The target was a pectinesterase inhibitor domain-containing protein from Brassicaceae.

Target sequence: MKGLASISLDATTKKFNVTLTYYISVLKNVRGRVDFERYGTCIEEYGAAVDRFLPAVKADLKAKKYPEAMSEMKDVVAKPGYCEDQFAGESPVTARNKAVHDIADMTADIIKTL

Starting minibinder sequence: DDDDDDEDDDEDRSRRDRRLLRIFVIVLKHMIAELARKQRELAENPGDEELREEVRELIQDISDFIDLAIEWLRDPD

Structure prediction before any mutation:
């Protein structure tokens, strides 16, 4: 299970990074303040996961701090939903956010077994 | 105090400015990381004119984004 959690976490981290890069590419070309705020929120939430929470999960798993890793991973799982919420039912990125959420949720389920 | 409502507006503007700066920093970090990757690739392929142009364009994109960020902070509406 520890090896599976590490593999799943690496896959989740990669998916967050790829998706963050996509939102940055969109933000650079946004012309309106509404879309800037929407994609800005997505960048903020995914960026926090990439820069802070996912590294913390990795470090805490390595140190066998499983309750701490789970707490941080739950924060990661929530991030795609916070991005999705900014679009108020008009999201053009629902499939992207769902894919990221689902792989993060799987990683959280694996960590829960530790 | 003539402008008690302005105190609440100042706090909201400060919170928005801090959030905007956080977003700008995240974007710039990732653009700079991309630039560093392209520069390393160019060092391995110094005659690659297409890659050289991509590097030039990314530097311009970073400059353009900084100008945008300054405009947003100067004119919050």
């Amino acid at each position: 299970m520890k090896g599976l959690a590490s593999i799943s976490l690496d896959a989740t981290t990669k998916k967050f990074n790829v998706t963050l890069t996509y939102y940055i590419s969109v933000l650079k070309n946004v012309r309106g303040r509404v879309d800037f705020e929407r994609y800005g929120t997505c960048i903020e939430e995914y960026g926090a996961a990439v820069d802070r929470f996912l590294p913390a999960v990795k470090a805490d798993l390595k140190a066998k701090k499983y309750p701490e890793a789970m707490s941080e991973m739950k924060d990661v799982v929530a991030k795609p939903g916070y991005c999705e919420d900014q679009f108020a039912g008009e999201s053009p990125v629902t499939a992207r956010n769902k894919a990221v959420h689902d792989i993060a949720d799987m990683t959280a389920d694996i960590i829960k077994t530790l | 105090d003539d402008d008690d409502d302005d105190e609440d507006d100042d706090e909201d503007r400060s919170r928005r400015d801090r959030r905007l700066l956080r977003i700008f920093v995240i974007v710039l970090k990732h653009m700079i990381a991309e630039l560093a990757r392209k520069q390393r690739e160019l060092a391995e392929n110094p005659g690659d004119e297409e890659l050289r142009e991509e590097v030039r364009e990314l530097i311009q994109d970073i400059s353009d984004f900084i100008d945008l960020a300054i405009e947003w902070l100067r004119d919050p509406d």

Nothing was measured in the laboratory: every structure and outcome below is a computational prediction.

## Candidate 1

With R19Y+V27F, binding was expected to fall sharply relative to the starting design, the first incumbent. On the binder's first helix, R19 had hydrogen-bonded to target T41 and formed a salt bridge with target E44, while V27 lay against target I24 and I43. The aromatic replacements removed a charge and added bulk, but no reliable complex emerged to show which mattered.

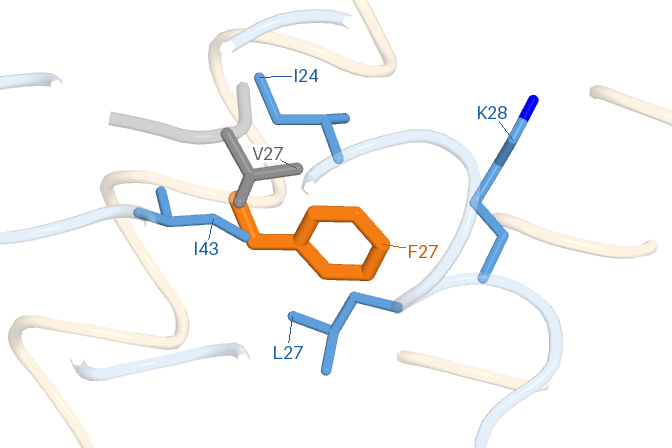
Binder V27F beside target I24, L27 and I43, with the old side chain gray, the new one orange and target residues blue. Each close-up shows one of several predicted models, with close polar atoms joined by dashes; some don't hold up in repeat predictions, and the text doesn't count them.

## Candidate 2

Relative to the incumbent, R19M+R22I+V27L+M31L made the predicted interaction far weaker. These first-helix mutations removed the arginines paired with target E44, enlarged binder V27 and replaced a methionine that grazed target K28. Lost charge pairing may have contributed, although the binder could not be placed with confidence.

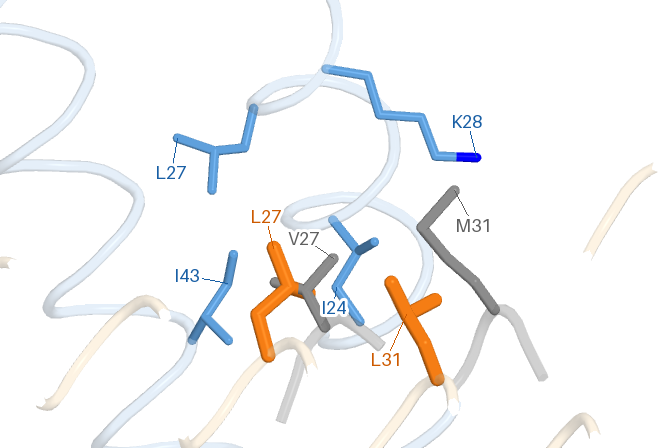
Binder V27L+M31L near target I24, L27, K28 and I43.

## Candidate 3

Variant L20I+K29R behaved as a greatly improved binder in the prediction and became the incumbent. Both first-helix positions kept their partners: I20 rested on target F36, and R29 formed the salt bridge to target D51. Elsewhere, binder F24 gained contact with target L27, and binder F65 with target I24. These conservative mutations may have settled the hydrophobic face more snugly, though neither was tested alone.

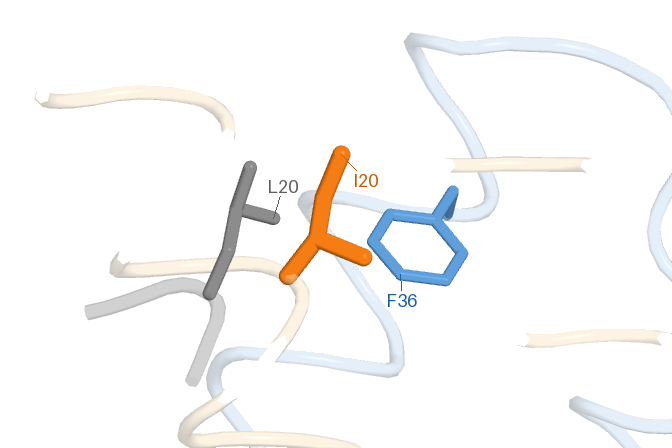
Binder L20I beside target F36.

## Candidate 4

Introduced into this binder, R16E+I23V+F24M+P76R was a major predicted setback. On the first helix, E16 removed a like-charge pairing with target R33 but scarcely reached it, and V23 kept the isoleucine's contacts while adding target I43. M24 lost the phenylalanine's packing against target L27 and F36, loop residue R76 found no stable partner, and binder F65 left target I24. Reduced hydrophobic packing was a plausible cause.

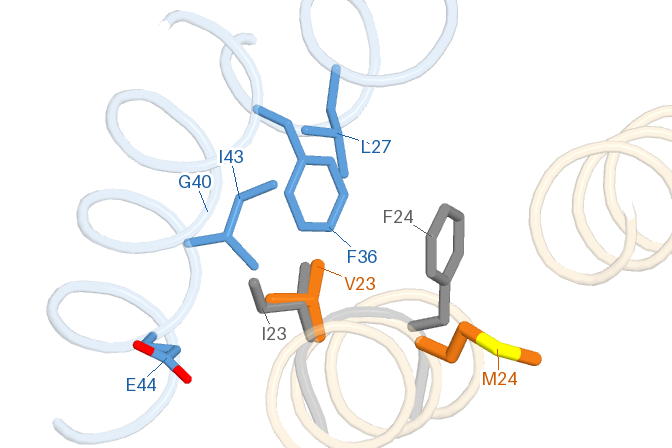
Binder I23V+F24M near target L27, F36, G40, I43 and E44.

## Candidate 5

Once I26L+L68N was introduced, binding was expected to decrease relative to the incumbent. Binder L26 still met target I43 and E44, but on the second helix, the polar N68 gave up the leucine's packing against target K28. Binder F24 and F65 also lost target L27 and I24, respectively, suggesting a looser hydrophobic interface.

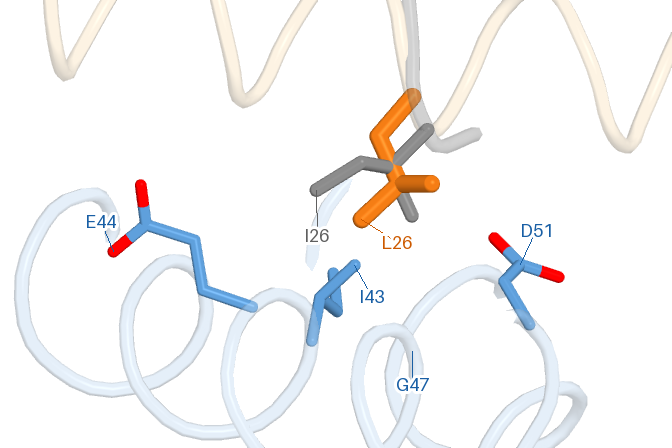
Binder I26L near target I43, E44, G47 and D51.

## Candidate 6

Compared with the incumbent, E71F+W72L made the modelled interaction much weaker. On the binder's second helix, position 71 had no lasting contact before or after. W72 had covered target R33 and F36, whereas the smaller leucine reached only F36. Binder L68 gained target F36, but binder F24 lost target L27. In this setting, leucine apparently could not replace the broad indole surface.

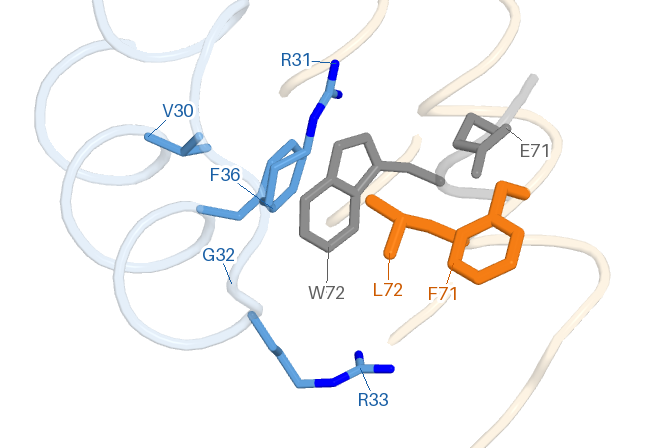
Binder E71F+W72L near target R31, G32, R33 and F36.

## Candidate 7

Variant I23M+I26V+L68F+P76K was predicted to be a severely compromised binder. Binder M23 and V26 both left target E44, reaching target L27 and L20, respectively. On the second helix, position 68 exchanged target K28 for F36, while loop residue K76 made no persistent contact. Binder F24 lost target L27 and F36, and binder R19 lost its hydrogen bond to the backbone of target E37. The new packing seemed to displace useful contacts.

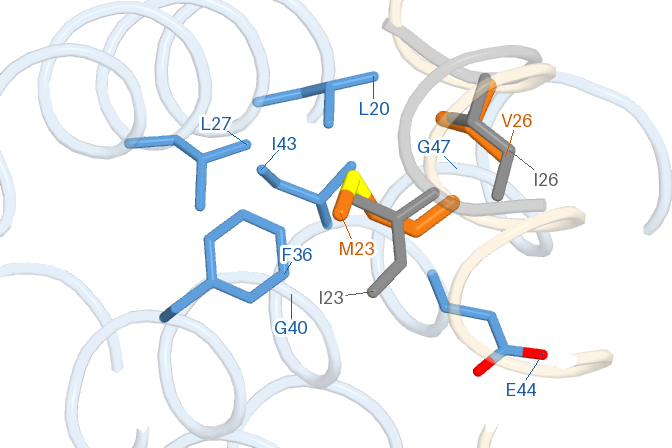
Binder I23M+I26V near target L20, L27, F36, G40, I43 and E44.

## Candidate 8

Introduced into the incumbent, R16S+F65L+E71F+W72L was a predicted improvement, and all four mutations were carried forward. On the first helix, R16 had placed a positive charge near target R33; the small, neutral serine instead hydrogen-bonded to target R33 and E37. Binder D17 gained a salt bridge to that arginine, and binder R13 lay against it despite their like charges.

On the second helix, L65 gave up the phenylalanine's packing on target I24 and K28, and F71 only brushed target R31. L72 packed against target G32, R33 and F36, with a backbone hydrogen bond to R33. Binder R19 and I23 lost target E44. Because E71F+W72L had fared poorly on the same incumbent, adding R16S+F65L made the difference, perhaps by letting the binder reseat around target R33.

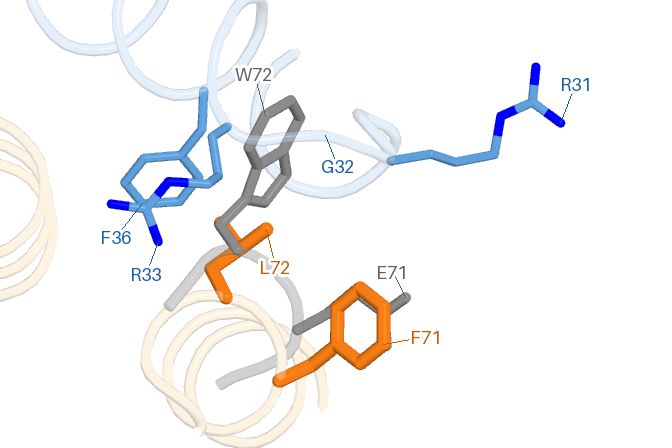
Binder E71F+W72L near target R31, G32, R33 and F36, with the old binder overlaid on the new pose.

## Candidate 9

With H30L+L72Y, binding was expected to drop below that of the incumbent. Binder L30, on the first helix, retained the histidine's packing against target I24. Binder Y72 kept the leucine's contacts and added hydrogen bonds to the backbone of target loop residues V30 and G32. The contacts did not explain the decline.

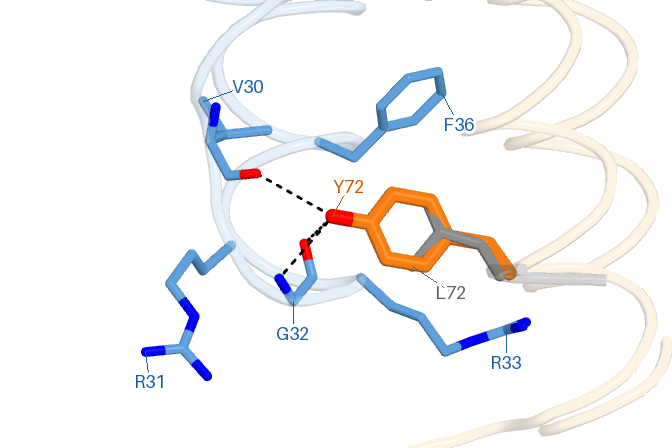
Binder L72Y beside target V30, G32, R33 and F36.

## Candidate 10

Relative to the incumbent, D17E+R22G weakened the predicted interaction greatly. Both first-helix positions lost salt bridges: E17 no longer engaged target R33, despite retaining its charge, and G22 hardly contacted target E44. Binder R13 also lost its packing on target R33. The longer acid may have fitted poorly, and glycine tends to destabilize helices.

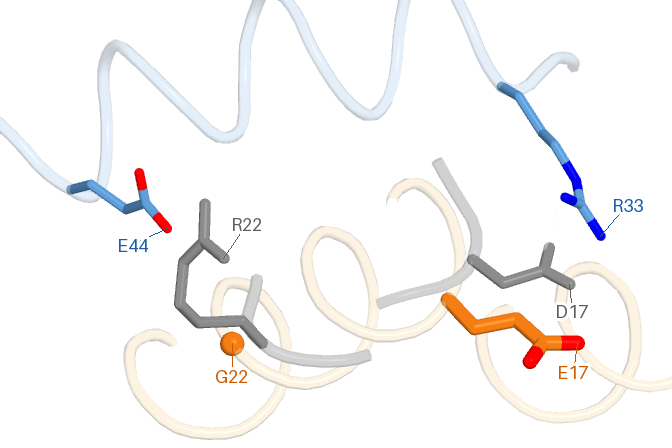
Binder D17E+R22G with target R33 and E44.

## Candidate 11

Variant R19T+I20Q+D61E+L72S behaved as a much poorer binder in the model. Binder T19 still touched target E37 but lacked the arginine's salt bridge to it and hydrogen bonds to target T41 and Q86. Binder Q20 retained target R33 and F36 but lost E37. On the second helix, E61 kept the salt bridge to target K28 without the accompanying packing, and S72 disengaged altogether. Polar replacements at positions 20 and 72 probably suited the surface around target F36 poorly.

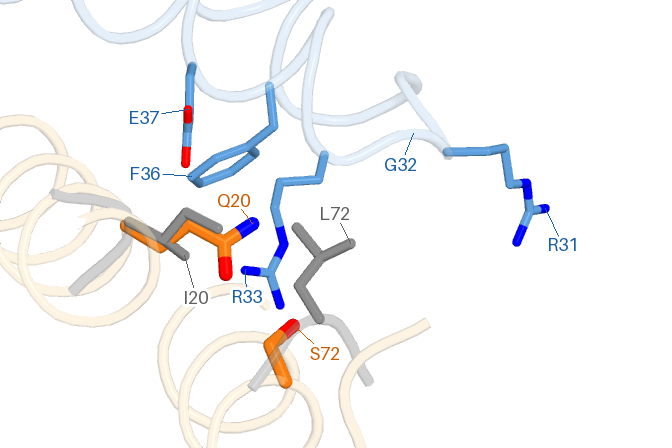
Binder I20Q+L72S near target G32, R33, F36 and E37.

## Candidate 12

In this binder, I20W+H30W+D61A+L68F was a large setback for predicted binding. Bulkier aromatics replaced binder I20 and L68, both against target F36, and H30, against target I24. Alanine removed the charge that had paired binder D61 with target K28. Crowding was conceivable, but the modelled complex was too uncertain to interpret.

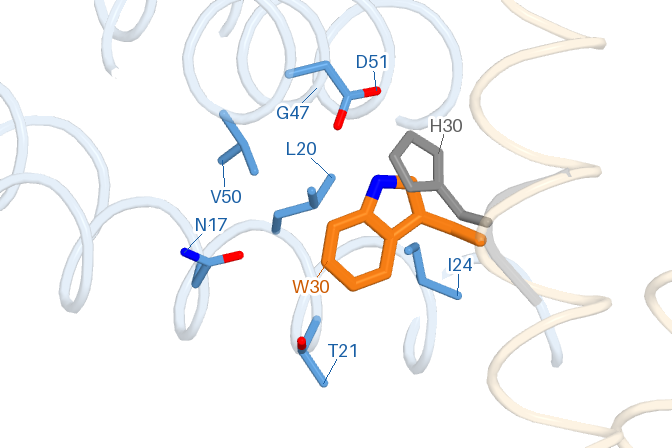
Binder H30W near target L20, I24, G47 and D51.

## Candidate 13

Once R13K+R22K+F24Y+L65I was applied, binding was expected to decrease steeply. On the first helix, K22 preserved the salt bridge to target E44 and Y24 packed more fully on target F36, but K13 lost target R33. On the second, I65 lost the leucine's marginal contacts. The binder's D17 salt bridge to target R33 and S16 hydrogen bond to target E37 also disappeared, suggesting that disruption of this polar network outweighed the added packing.

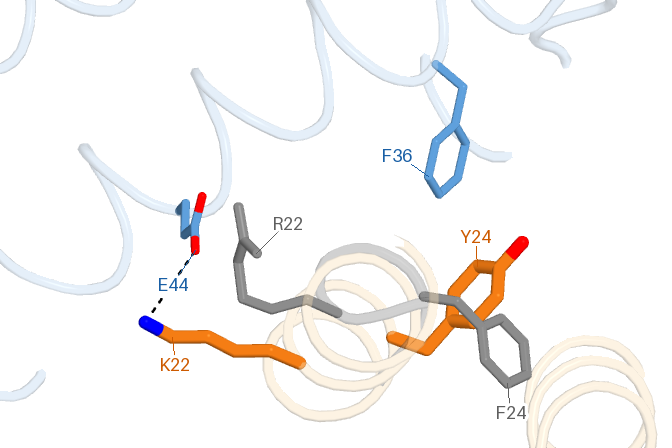
Binder R22K+F24Y with target F36 and E44.

## Candidate 14

Against the incumbent, D17S+R19A made the computed interaction far weaker. Both shortened first-helix residues barely reached their former salt-bridge partners, target R33 for S17 and target E37 for A19. The hydrogen bonds to target T41 and Q86 were gone, and binder R13 withdrew from target R33. As with candidates 10 and 13, the decline accompanied loss of the D17 salt bridge, consistent with an anchoring role.

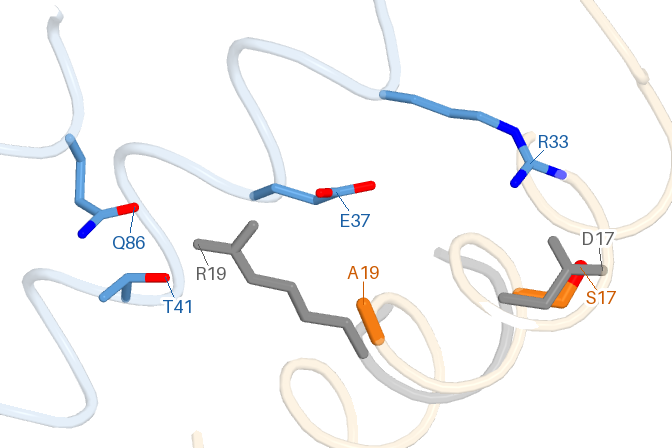
Binder D17S+R19A near target R33, E37, T41 and Q86.

## Candidate 15

Variant R19E+I26Q was modelled as a compromised binder. Binder E19 still lay against target E37, but now placed acid beside acid and lacked the arginine's polar bonds. Binder Q26 kept its contact with target E44. Further along the first helix, V27 and H30 lost target L27 and I24, respectively. Repulsion and reduced packing may both have contributed.

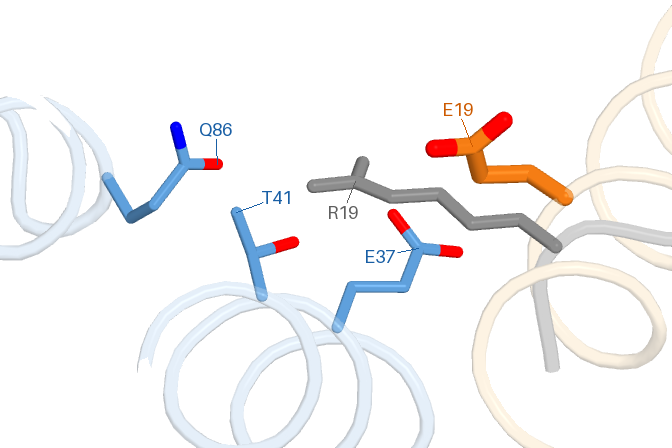
Binder R19E near target E37, T41 and Q86.

## Candidate 16

Introduced into the incumbent, R22H+I23H was a setback for predicted binding. Binder H22 replaced the salt bridge to target E44 with a hydrogen bond and packing. Binder H23 kept the isoleucine's contacts with target F36, E37 and G40 and added hydrogen bonds to target T41 and E44, while binder H30 shifted from target I24 to G47. The new bonds may not have repaid the weaker charge pairing and the cost of burying a polar ring.

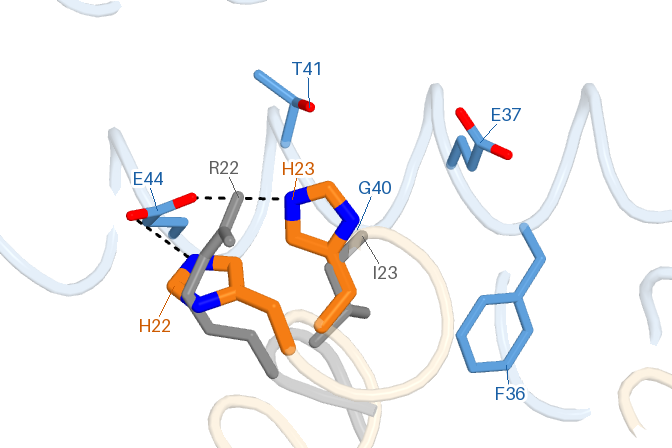
Binder R22H+I23H near target F36, E37, G40, T41 and E44.

## Candidate 17

With R19L+H30Y, binding was expected to increase, and this candidate became the incumbent. Binder L19 surrendered the arginine's salt bridge and hydrogen bonds, keeping only its packing against target E37. Binder H30 had packed only on target I24, whereas tyrosine spread across target L20, I24, I43, G47 and D51 and hydrogen-bonded to D51 and the backbone of G47.

A ring with a terminal hydroxyl plausibly suited this hydrophobic patch with its polar rim, as leucine and tryptophan could not offer the same combination. The contacts pointed to Y30, although the mutations were not separated. The result also showed that R19 was dispensable in this setting.

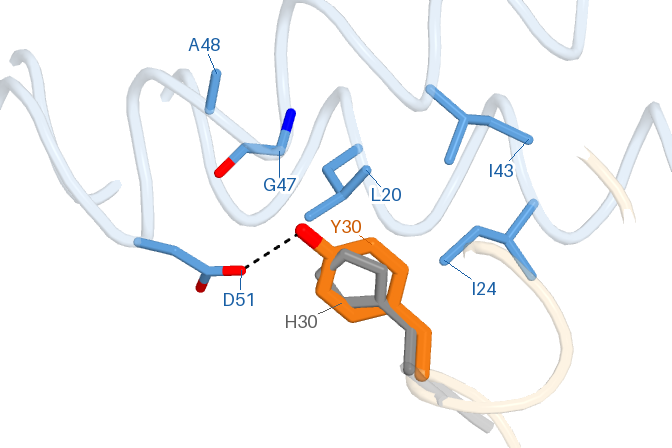
Binder H30Y beside target L20, I24, I43, G47 and D51.

## Candidate 18

Relative to the incumbent, L68K+L72S made the predicted interaction weaker. On the binder's second helix, K68 still packed against target F36 and added a hydrogen bond to the backbone of target V30. S72 retained the backbone hydrogen bond to target R33 but lost the leucine's packing on target G32, R33 and F36. Reduced nonpolar coverage was the likeliest explanation.

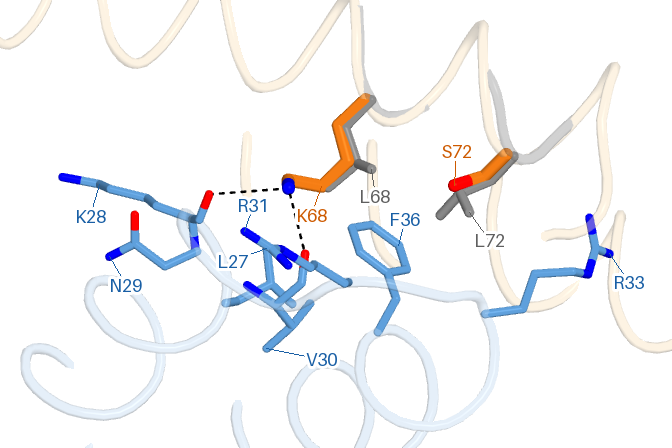
Binder L68K+L72S near target V30, R31, R33 and F36.

## The resulting design

Candidate 17 was the best overall, with a confidently modelled interface and predicted binding far better than that of the starting design. It carried R16S+R19L+L20I+K29R+H30Y+F65L+E71F+W72L.

Final sequence: DDDDDDEDDDEDRSRSDRLILRIFVIVLRYMIAELARKQRELAENPGDEELREEVRELIQDISDLIDLAIFLLRDPD

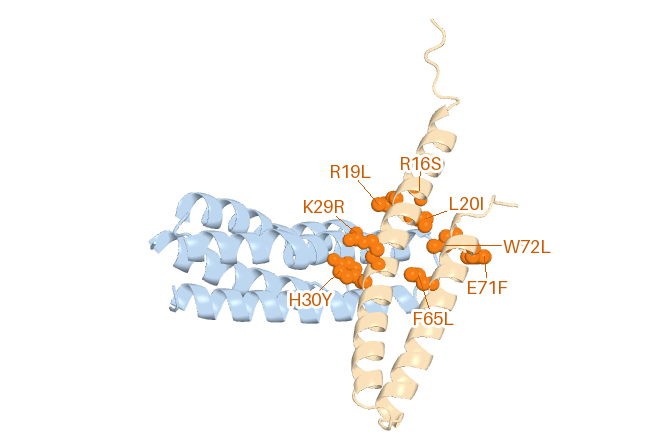
The final complex, with the target pale blue, the binder pale orange and side chains differing from the start shown as orange spheres.

The predictions favored a hydrophobic face bordered by well-placed polar groups. Aliphatic side chains at binder positions 20, 23, 68 and 72 covered target F36 and its surroundings, with leucine at 72 favored only alongside R16S+F65L. Binder V27 met target L27 and I43, and tyrosine at 30 joined the target's L20, I24 and I43 patch to D51. At the edges, the favored design placed S16 and D17 against target R33, R22 against target E44, D61 against target K28, and a neutral leucine at 19 against target E37.

The predictions disfavored candidates that broke the D17 salt bridge, replaced R22, put an acid at 19, enlarged V27, placed tryptophan at 20 and 30, or introduced polar side chains at 20, 23, 68 or 72. Since mutations always came in groups, these preferences remained inferences. Added hydrogen bonds did not by themselves ensure a better prediction, and the packing and charge pairs around target F36 and R33 appeared most worth preserving.